# Designing a minibinder against adenylate kinase

How can one small protein suit a surface that mixes charged side chains, exposed backbone and nonpolar patches? Covering a nonpolar group releases water, but a buried polar group needs a new partner. The target posing this problem is adenylate kinase from an unclassified member of the Bacillota.

Target sequence: MRLVMLGLPAAGKGTQGRLLSERYGIPHVSTGSMFRDAMRAQTDLGRRTRAFIETGELVPDGLAVEIVEERLKKDDCRRGFLLDGFPRTVEQAESLEVTLAKMNISLDAAVNIQISEAEAIRRIANRRVCAQCSSTTQVTPGGAEVCDECGGPLVQRPDDNEETARNRLLVYLAQTQPVVDFYRKRGLLVPVNGLQPVEKVFAQIIQRLSRLDLPKRANGNGRATGITGVMS

Starting binder, 75 residues: QPKSVRQLVLDAFLASDDAEEELEYYKKIYENEDKEEFFEVLKVLYPNGLLDDEVVDLLYDEFGDEPFFIKYFNQ

Predicted starting complex, target first:
């Protein structure tokens, strides 16, 4: 299973990415992790990327895609991967498509976790952070006032407010919507309703991804129930 | 030789294992270095994909009212 995750961070994209990674046995690959690993290992690509950053230049999209390609060639990506935070532009999405074609692979889906602007703003304004372990959670009326992970107190960050949330949302939507349209035009977009509990969002993702792998009903029943059906 | 703000930010990025740890390093740089230069460096990291969405969320939470942050991230 080879996936791209799309959607606002407040839509539970990170949570769903981790659940999908565990379910399919595929690495959850963020762009930050790819750059960090390359630079830590002092690869050729990592050193070139660092040089652009140190001179205050933008890393060319071609170099960013080369780092993605280097990461996706690792053994843990053989059976698939989940990309989170890349591509961020149509140019990057086009370059990724070319790169995957060179590798004789393709994306299976771009999962888009959708929520309304109003819900995204509300989730950011209701976000809390544990003062002890830094876990993030959502406060609800009558909900827990302590961290579920360690029992520490939950606090609101000083600038978690509707106006800050709205401004960030507008910037994100302007940057992300063209990428969503790119994958929709290619028939790869898998939209899901993010206004559900985490487990229902996850179940909806799994159901829709399993429909992509359904065989014809003739004789293929054992191997065709999605990536988890038969792939051993 | 004193490290540039760019070197300090890259060192913080490379030293971090999660988004909360990364933010804590950035807060120390913000407090001790030229603030405009600090946000200018972060602006270079963001379009390059070095700042994961979770880190960007934390930067908004921490620096949402900061004039240089607003200049570079709300435009």
């Amino acid at each position: 299973m080879r996936l791209v995750m799309l959607g606002l961070p407040a839509a539970g994209k990170g949570t769903q990415g981790r659940l999908l990674s565990e379910r399919y046995g595929i690495p959850h690959v963020s762009t930050g992790s790819m750059f960090r690993d390359a630079m830590r290992a002092q690869t050729d690509l990592g050193r070139r990327t660092r040089a652009f950053i140190e001179t205050g230049e933008l890393v060319p999209d071609g170099l960013a895609v080369e780092i993605v390609e280097e990461r996706l060639k690792k053994d843990d990506c053989r059976r698939g991967f989940l990309l989170d935070g890349f591509p961020r532009t149509v140019e990057q999405a086009e370059s990724l498509e070319v790169t995957l074609a060179k590798m004789n692979i393709s994306l299976d889906a771009a999962v888009n976790i959708q929520i309304s602007e109003a819900e995204a703003i509300r989730r950011i304004a209701n976000r809390r952070v544990c003062a002890q372990c830094s876990s993030t959670t959502q406060v609800t009326p009558g909900g827990a006032e302590v961290c579920d992970e360690c029992g520490g107190p939950l606090v609101q960050r000083p600038d978690d407010n509707e106006e800050t949330a709205r401004n960030r949302l507008l910037v994100y939507l302007a940057q992300t919507q063209p990428v969503v349209d790119f994958y929709r035009k290619r028939g790869l977009l898998v939209p899901v309703n993010g206004l559900q509990p985490v487990e229902k969002v996850f179940a909806q993702i799994i159901q829709r991804l399993s429909r992509l792998d359904l065989p014809k009903r003739a004789n293929g029943n054992g191997r065709a129930t999605g990536i988890t059906g038969v792939m051993s | 030789q004193p490290k540039s703000v760019r070197q300090l930010v890259l060192d913080a990025f490379l030293a971090s294992d999660d988004a909360e740890e990364e933010l804590e390093y950035y807060k120390k740089i913000y407090e001790n270095e030229d603030k405009e230069e600090f946000f200018e460096v972060l602006k270079v990291l963001y379009p390059n994909g070095l700042l994961d969405d979770e880190v960007v969320d934390l930067l908004y939470d921490e620096f949402g009212d900061e004039p240089f942050f607003i200049k570079y991230f709300n435009q």

Every structure and binding outcome here is computed, and none is measured. Each design makes replacements in the parent sequence, the best binder so far, and is compared with it.

1. Do L10Q and E22K leave predicted binding intact? No, they impair it. Binder Leu10 rests against target Arg50, Ile53 and Glu54, whereas glutamine offers only a hydrogen bond to the Ile53 backbone. Binder Lys22 puts a positive charge beside target Arg36, where glutamate forms a salt bridge. The pose shifts, and both lost packing and repulsion may contribute.

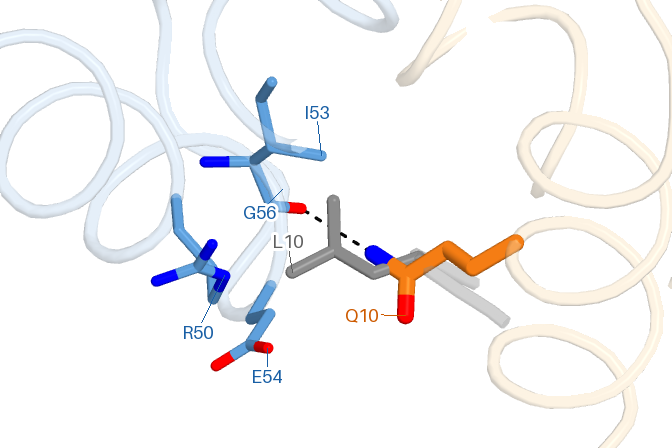
L10Q, with the old side chain gray, the new one orange, and target Arg50, Ile53, Glu54 and Gly56 blue. The close-ups each come from a single predicted structure, whose polar contacts are dashed; the text follows the consensus of the predictions, so the two can differ.

2. In what direction, if any, do L10I, V44N and Y60F move predicted binding? Sharply downward. The original residues touch the target around Ile53, Gly56 and Arg168, respectively. The new design cannot be placed reliably, so no contacts explain the loss, and the parent sequence stays.

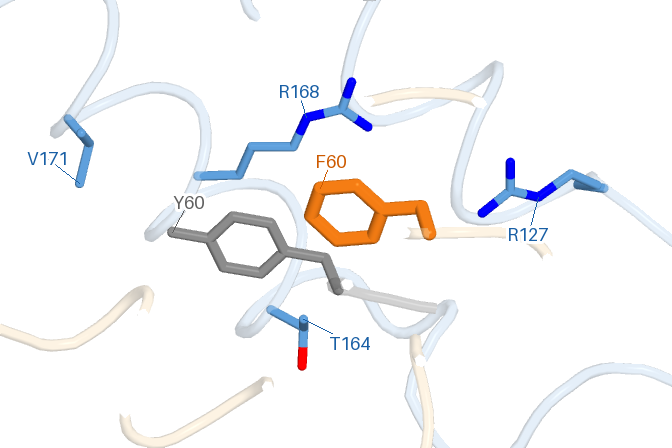
Y60F with target Arg127, Thr164, Arg168 and Val171.

3. Is predicted binding better after V44L and P47H, or not? Better, yes. In the binder's third helix, Val44 reaches only target Gly56, while the longer leucine also reaches Ile53 and Leu58. Binder His47 touches target Leu58, as proline does. Wider nonpolar coverage is the likely benefit, although neither replacement is tested alone. Both enter the parent sequence.

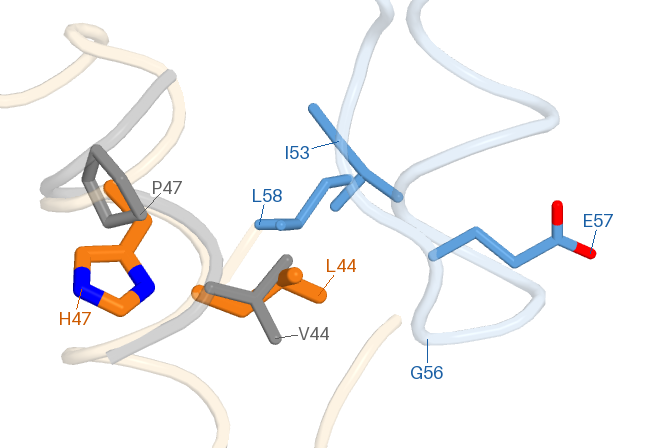
V44L and P47H with target Ile53, Gly56, Glu57 and Leu58.

4. Would you agree that E62K with D65Y makes a better binder than the parent sequence? The prediction disagrees: they are about equal. Binder position 62 loses a marginal contact with target Arg157. Position 65 exchanges an acidic neighbor, target Asp159, for packing against Val129, while binder Asp57 loses its salt bridge to target Arg127. These changes may cancel, and neither replacement is kept.

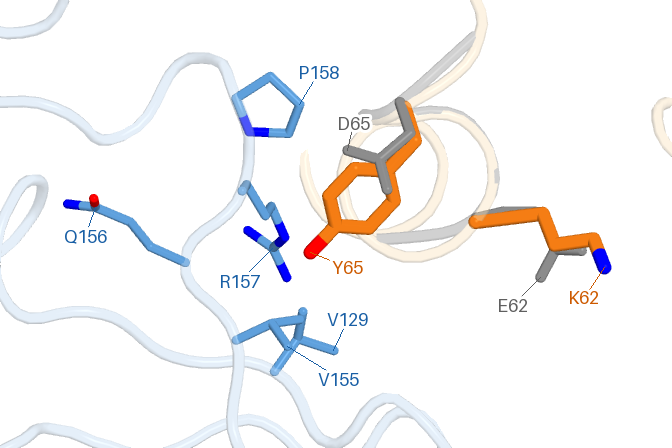
D65Y and E62K, with the old binder laid onto the new pose, and target Val129, Arg157 and Pro158.

5. Is binding expected to survive F13Y, L23I and D65N intact? No, it weakens. Binder Phe13 lies against target Gly32, Phe35 and Arg36. Tyrosine keeps Arg36 but trades the other two for Met39, suggesting that its hydroxyl fits poorly. Binder positions 23 and 65 make little contact afterward, though they may share the blame.

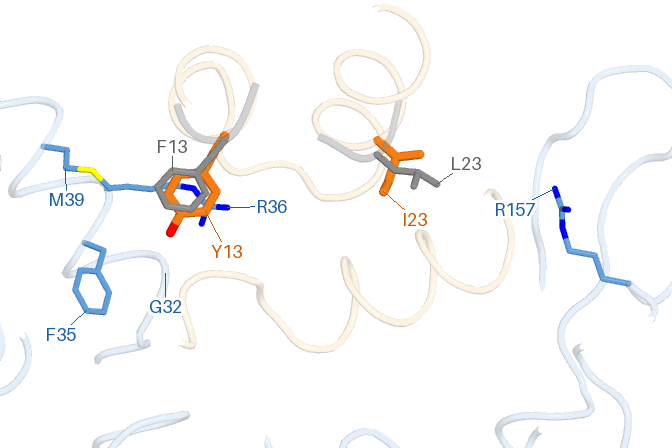
F13Y and L23I with target Gly32, Phe35, Arg36, Met39 and Arg157.

6. Which way, if at all, do L10I, F13Y and V56I move modelled binding? Downward. Binder Tyr13 again misses target Phe35. Binder Ile10, branched nearer the backbone than leucine, gives up target Met39 and Arg50 for Glu54. A new contact between binder Ile56 and target Tyr172 apparently fails to compensate.

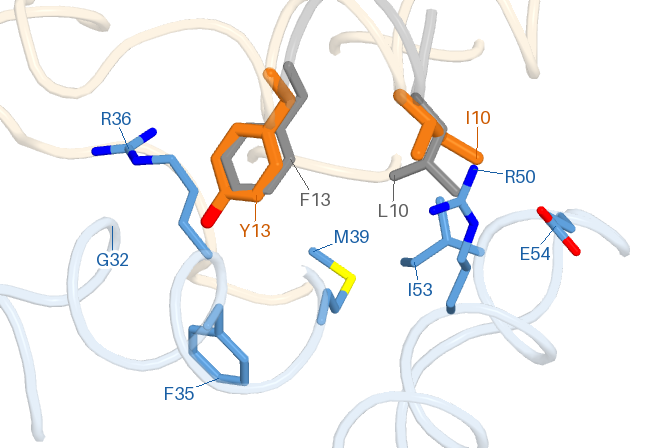
F13Y and L10I with target Phe35, Arg36, Met39, Arg50, Ile53 and Glu54.

7. Do S16Y and L50Y improve predicted binding, or not? They do not; it is far worse. Binder position 16 keeps its backbone hydrogen bond to target Arg36. At binder position 50, tyrosine adds target Met39, Ile53 and Val59 to leucine's Phe35 contact, but salt bridges to target Arg50 and Arg127 disappear elsewhere. The larger ring may disturb the fit, though the contacts leave so large a loss unexplained.

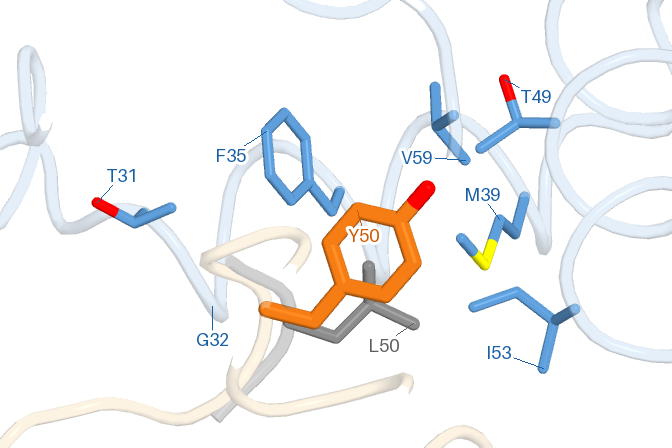
L50Y with target Phe35, Met39, Ile53 and Val59.

8. Is it fair to claim that E22G, Y46F and D52H improve on the parent sequence? No, the design is predicted to bind worse. Binder Gly22 loses the salt bridge to target Arg36, and binder Phe46 the backbone hydrogen bond to target Arg88. Binder His52 lacks aspartate's hydrogen bonds to target Ser30 and Gly32, plausibly a costly loss, though it is not isolated here.

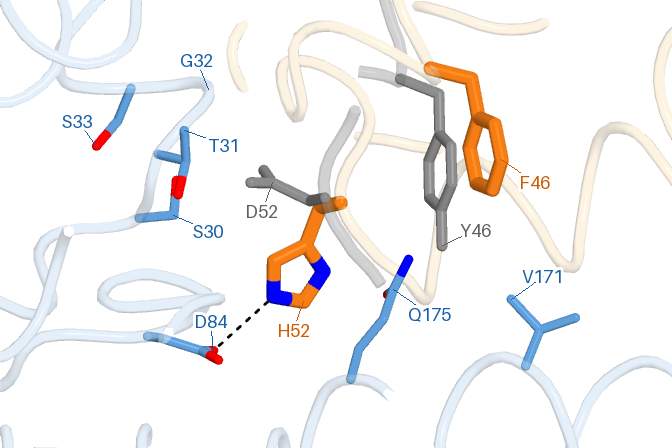
D52H and Y46F with target Ser30, Gly32, Asp84 and Gln175.

9. Do F13Y and L44N preserve predicted binding? No, they impair it. Binder Tyr13 gains a hydrogen bond to the target's Gly32 backbone but still misses Phe35. Binder Asn44 bonds to the target's Glu57 backbone while abandoning Ile53 and Leu58. The new hydrogen bonds seem a poor exchange for nonpolar packing.

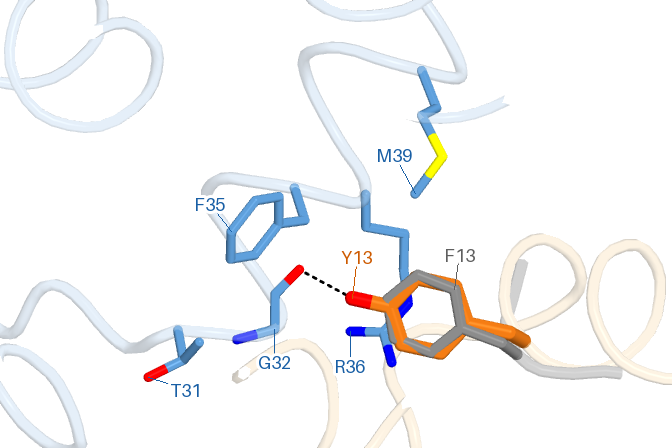
F13Y with target Thr31, Gly32, Phe35, Arg36 and Met39.

10. In what direction, if any, do F13H, D52S and D65Y shift computed binding? Steeply downward. Binder His13 retains the backbone hydrogen bond to target Arg36 but none of phenylalanine's packing. The shorter binder Ser52 loses target Ser30 and Gly32, and binder Tyr65 only grazes target Asp159. Since D65Y appears in design 4 without evident harm, the other two are likelier causes.

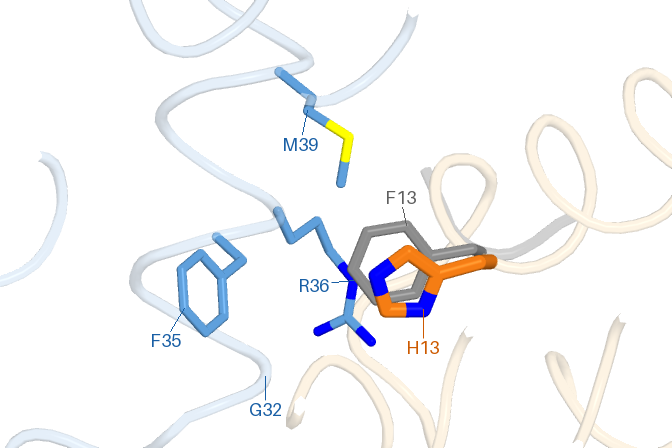
F13H with target Gly32, Phe35, Arg36 and Met39.

11. Is binding expected to be better after L10Y, L14E and L23Q, or not? No, it is much worse. Binder Tyr10 loses leucine's contacts with target Met39 and Arg50. Binder Glu14 stops packing against target Arg36 and pairs with Arg50, which loses its bridge to binder Asp11. Binder Gln23 makes no lasting contact. The design appears to sacrifice packing merely to exchange salt bridges.

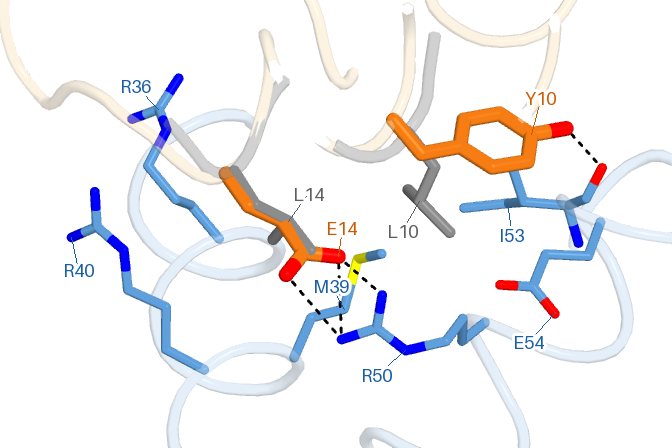
L14E and L10Y with target Arg36, Met39, Arg50 and Ile53.

12. Would you agree that L14T, Y46L and N48Q make a better binder? The prediction puts it about level with the parent sequence, which stays. Binder Thr14 preserves the contacts with target Arg36, Met39 and Arg40, and binder Gln48 those with target Leu58 and Val59, which may explain the tolerance. Binder Leu46 loses the backbone hydrogen bond to target Arg88 at no obvious cost.

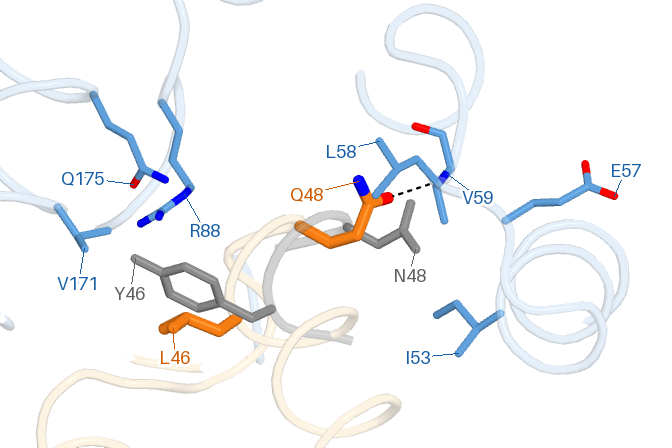
N48Q and Y46L with target Leu58, Val59 and Arg88.

13. Do F13D and L58W leave modelled binding intact? No, they damage it severely. In the parent sequence, binder Phe13 covers target Phe35, and binder Leu58 only brushes target Arg157. The new design has no dependable pose to interpret. Putting a charge where an aromatic ring packs is a plausible cause, but the bulky tryptophan may also matter.

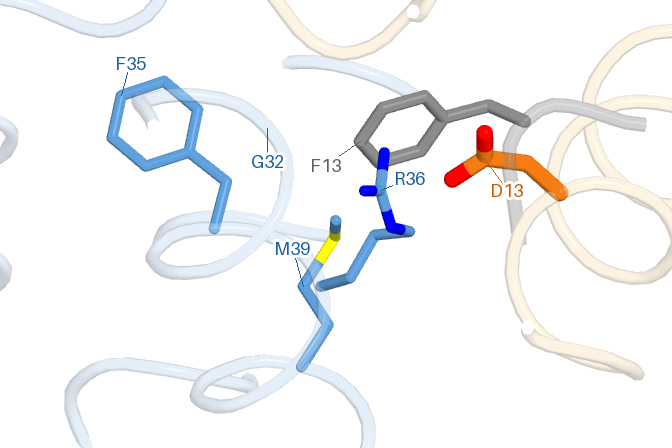
F13D with target Gly32, Phe35, Arg36 and Met39.

14. Which way, if at all, do E22Q, L45M and N48S move predicted binding? Upward. The binder's flexible Met45 settles against target Ile53, which leucine scarcely reaches in the parent sequence. The smaller binder Ser48 keeps the hydrogen bond to the target's Val59 backbone. Target Arg36 loses its salt bridge to binder position 22 but gains one to binder Asp52. No single replacement can take the credit, and all three are carried forward.

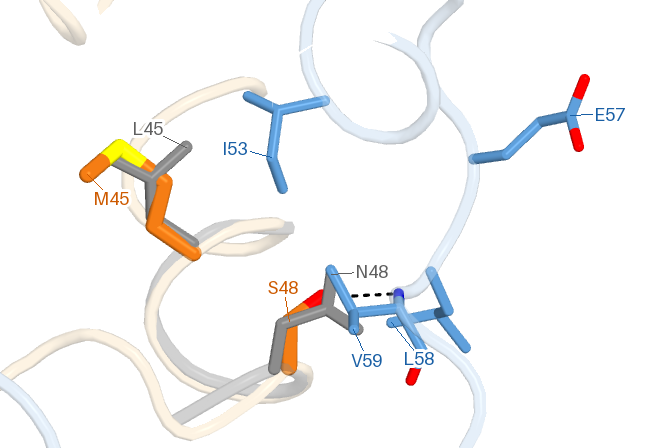
N48S and L45M with target Ile53, Glu57, Leu58 and Val59.

15. Is predicted binding better after L50N, D52Y and D61R, or not? No, it is far worse. In the parent sequence, binder Leu50 nestles among target Phe35, Met39, Thr49 and Ile53, binder Asp52 bonds to target Ser30, Gly32 and Arg36, and binder Asp61 pairs with target Arg127. Added polarity, extra bulk and reversed charge could each disrupt these contacts, but no reliable pose emerges to tell them apart.

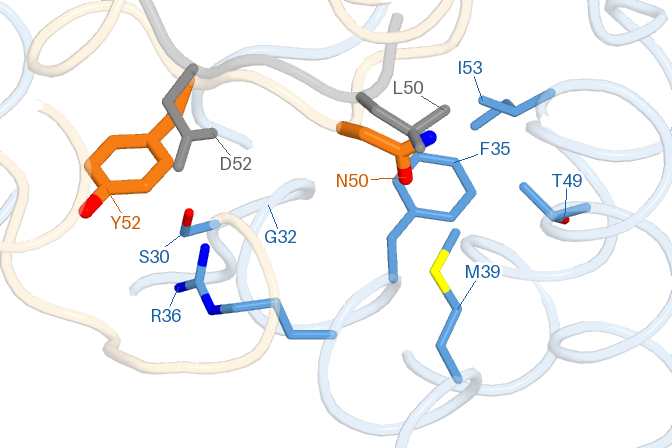
L50N and D52Y with target Ser30, Gly32, Phe35, Arg36, Met39 and Ile53.

The best overall is design 14, carrying E22Q, V44L, L45M, P47H and N48S. Its interface is modelled with confidence, and it is predicted to bind far better than the starting binder.

Final sequence: QPKSVRQLVLDAFLASDDAEEQLEYYKKIYENEDKEEFFEVLKLMYHSGLLDDEVVDLLYDEFGDEPFFIKYFNQ

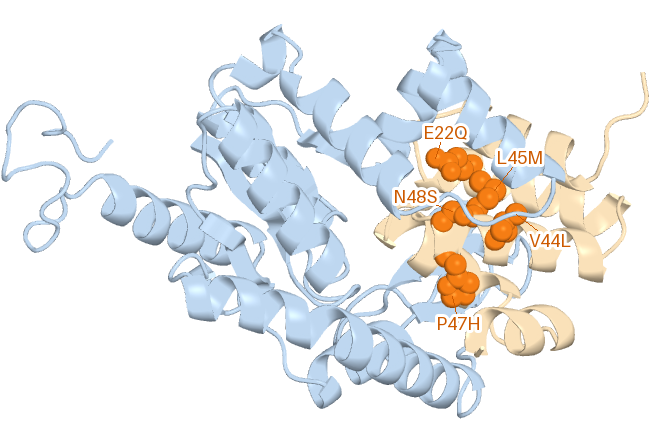
The final complex, with the target pale blue, the binder pale orange and side chains that differ from the start as orange spheres.

The predictions favor a binder that covers target Phe35, Met39, Ile53 and Leu58 with well-fitted nonpolar side chains: phenylalanine at binder position 13, leucine at 10, 44 and 50, and methionine at 45. Beside this patch, they favor binder Asp52 facing target Ser30, Gly32 and Arg36, and a hydrogen-bonding side chain such as serine at binder position 48 for the target's Val59 backbone. Binder aspartates at 17, 53, 57 and 61 pair with the target's surrounding positive charges, while binder positions 14, 46, 62 and 65 tolerate some change.

Because the replacements come in groups, these preferences are inferences. They argue against polar or charged groups at binder positions 10, 13, 44 and 50, even a tyrosine hydroxyl, against removing binder Asp52, and against placing positive charge beside the target's arginines.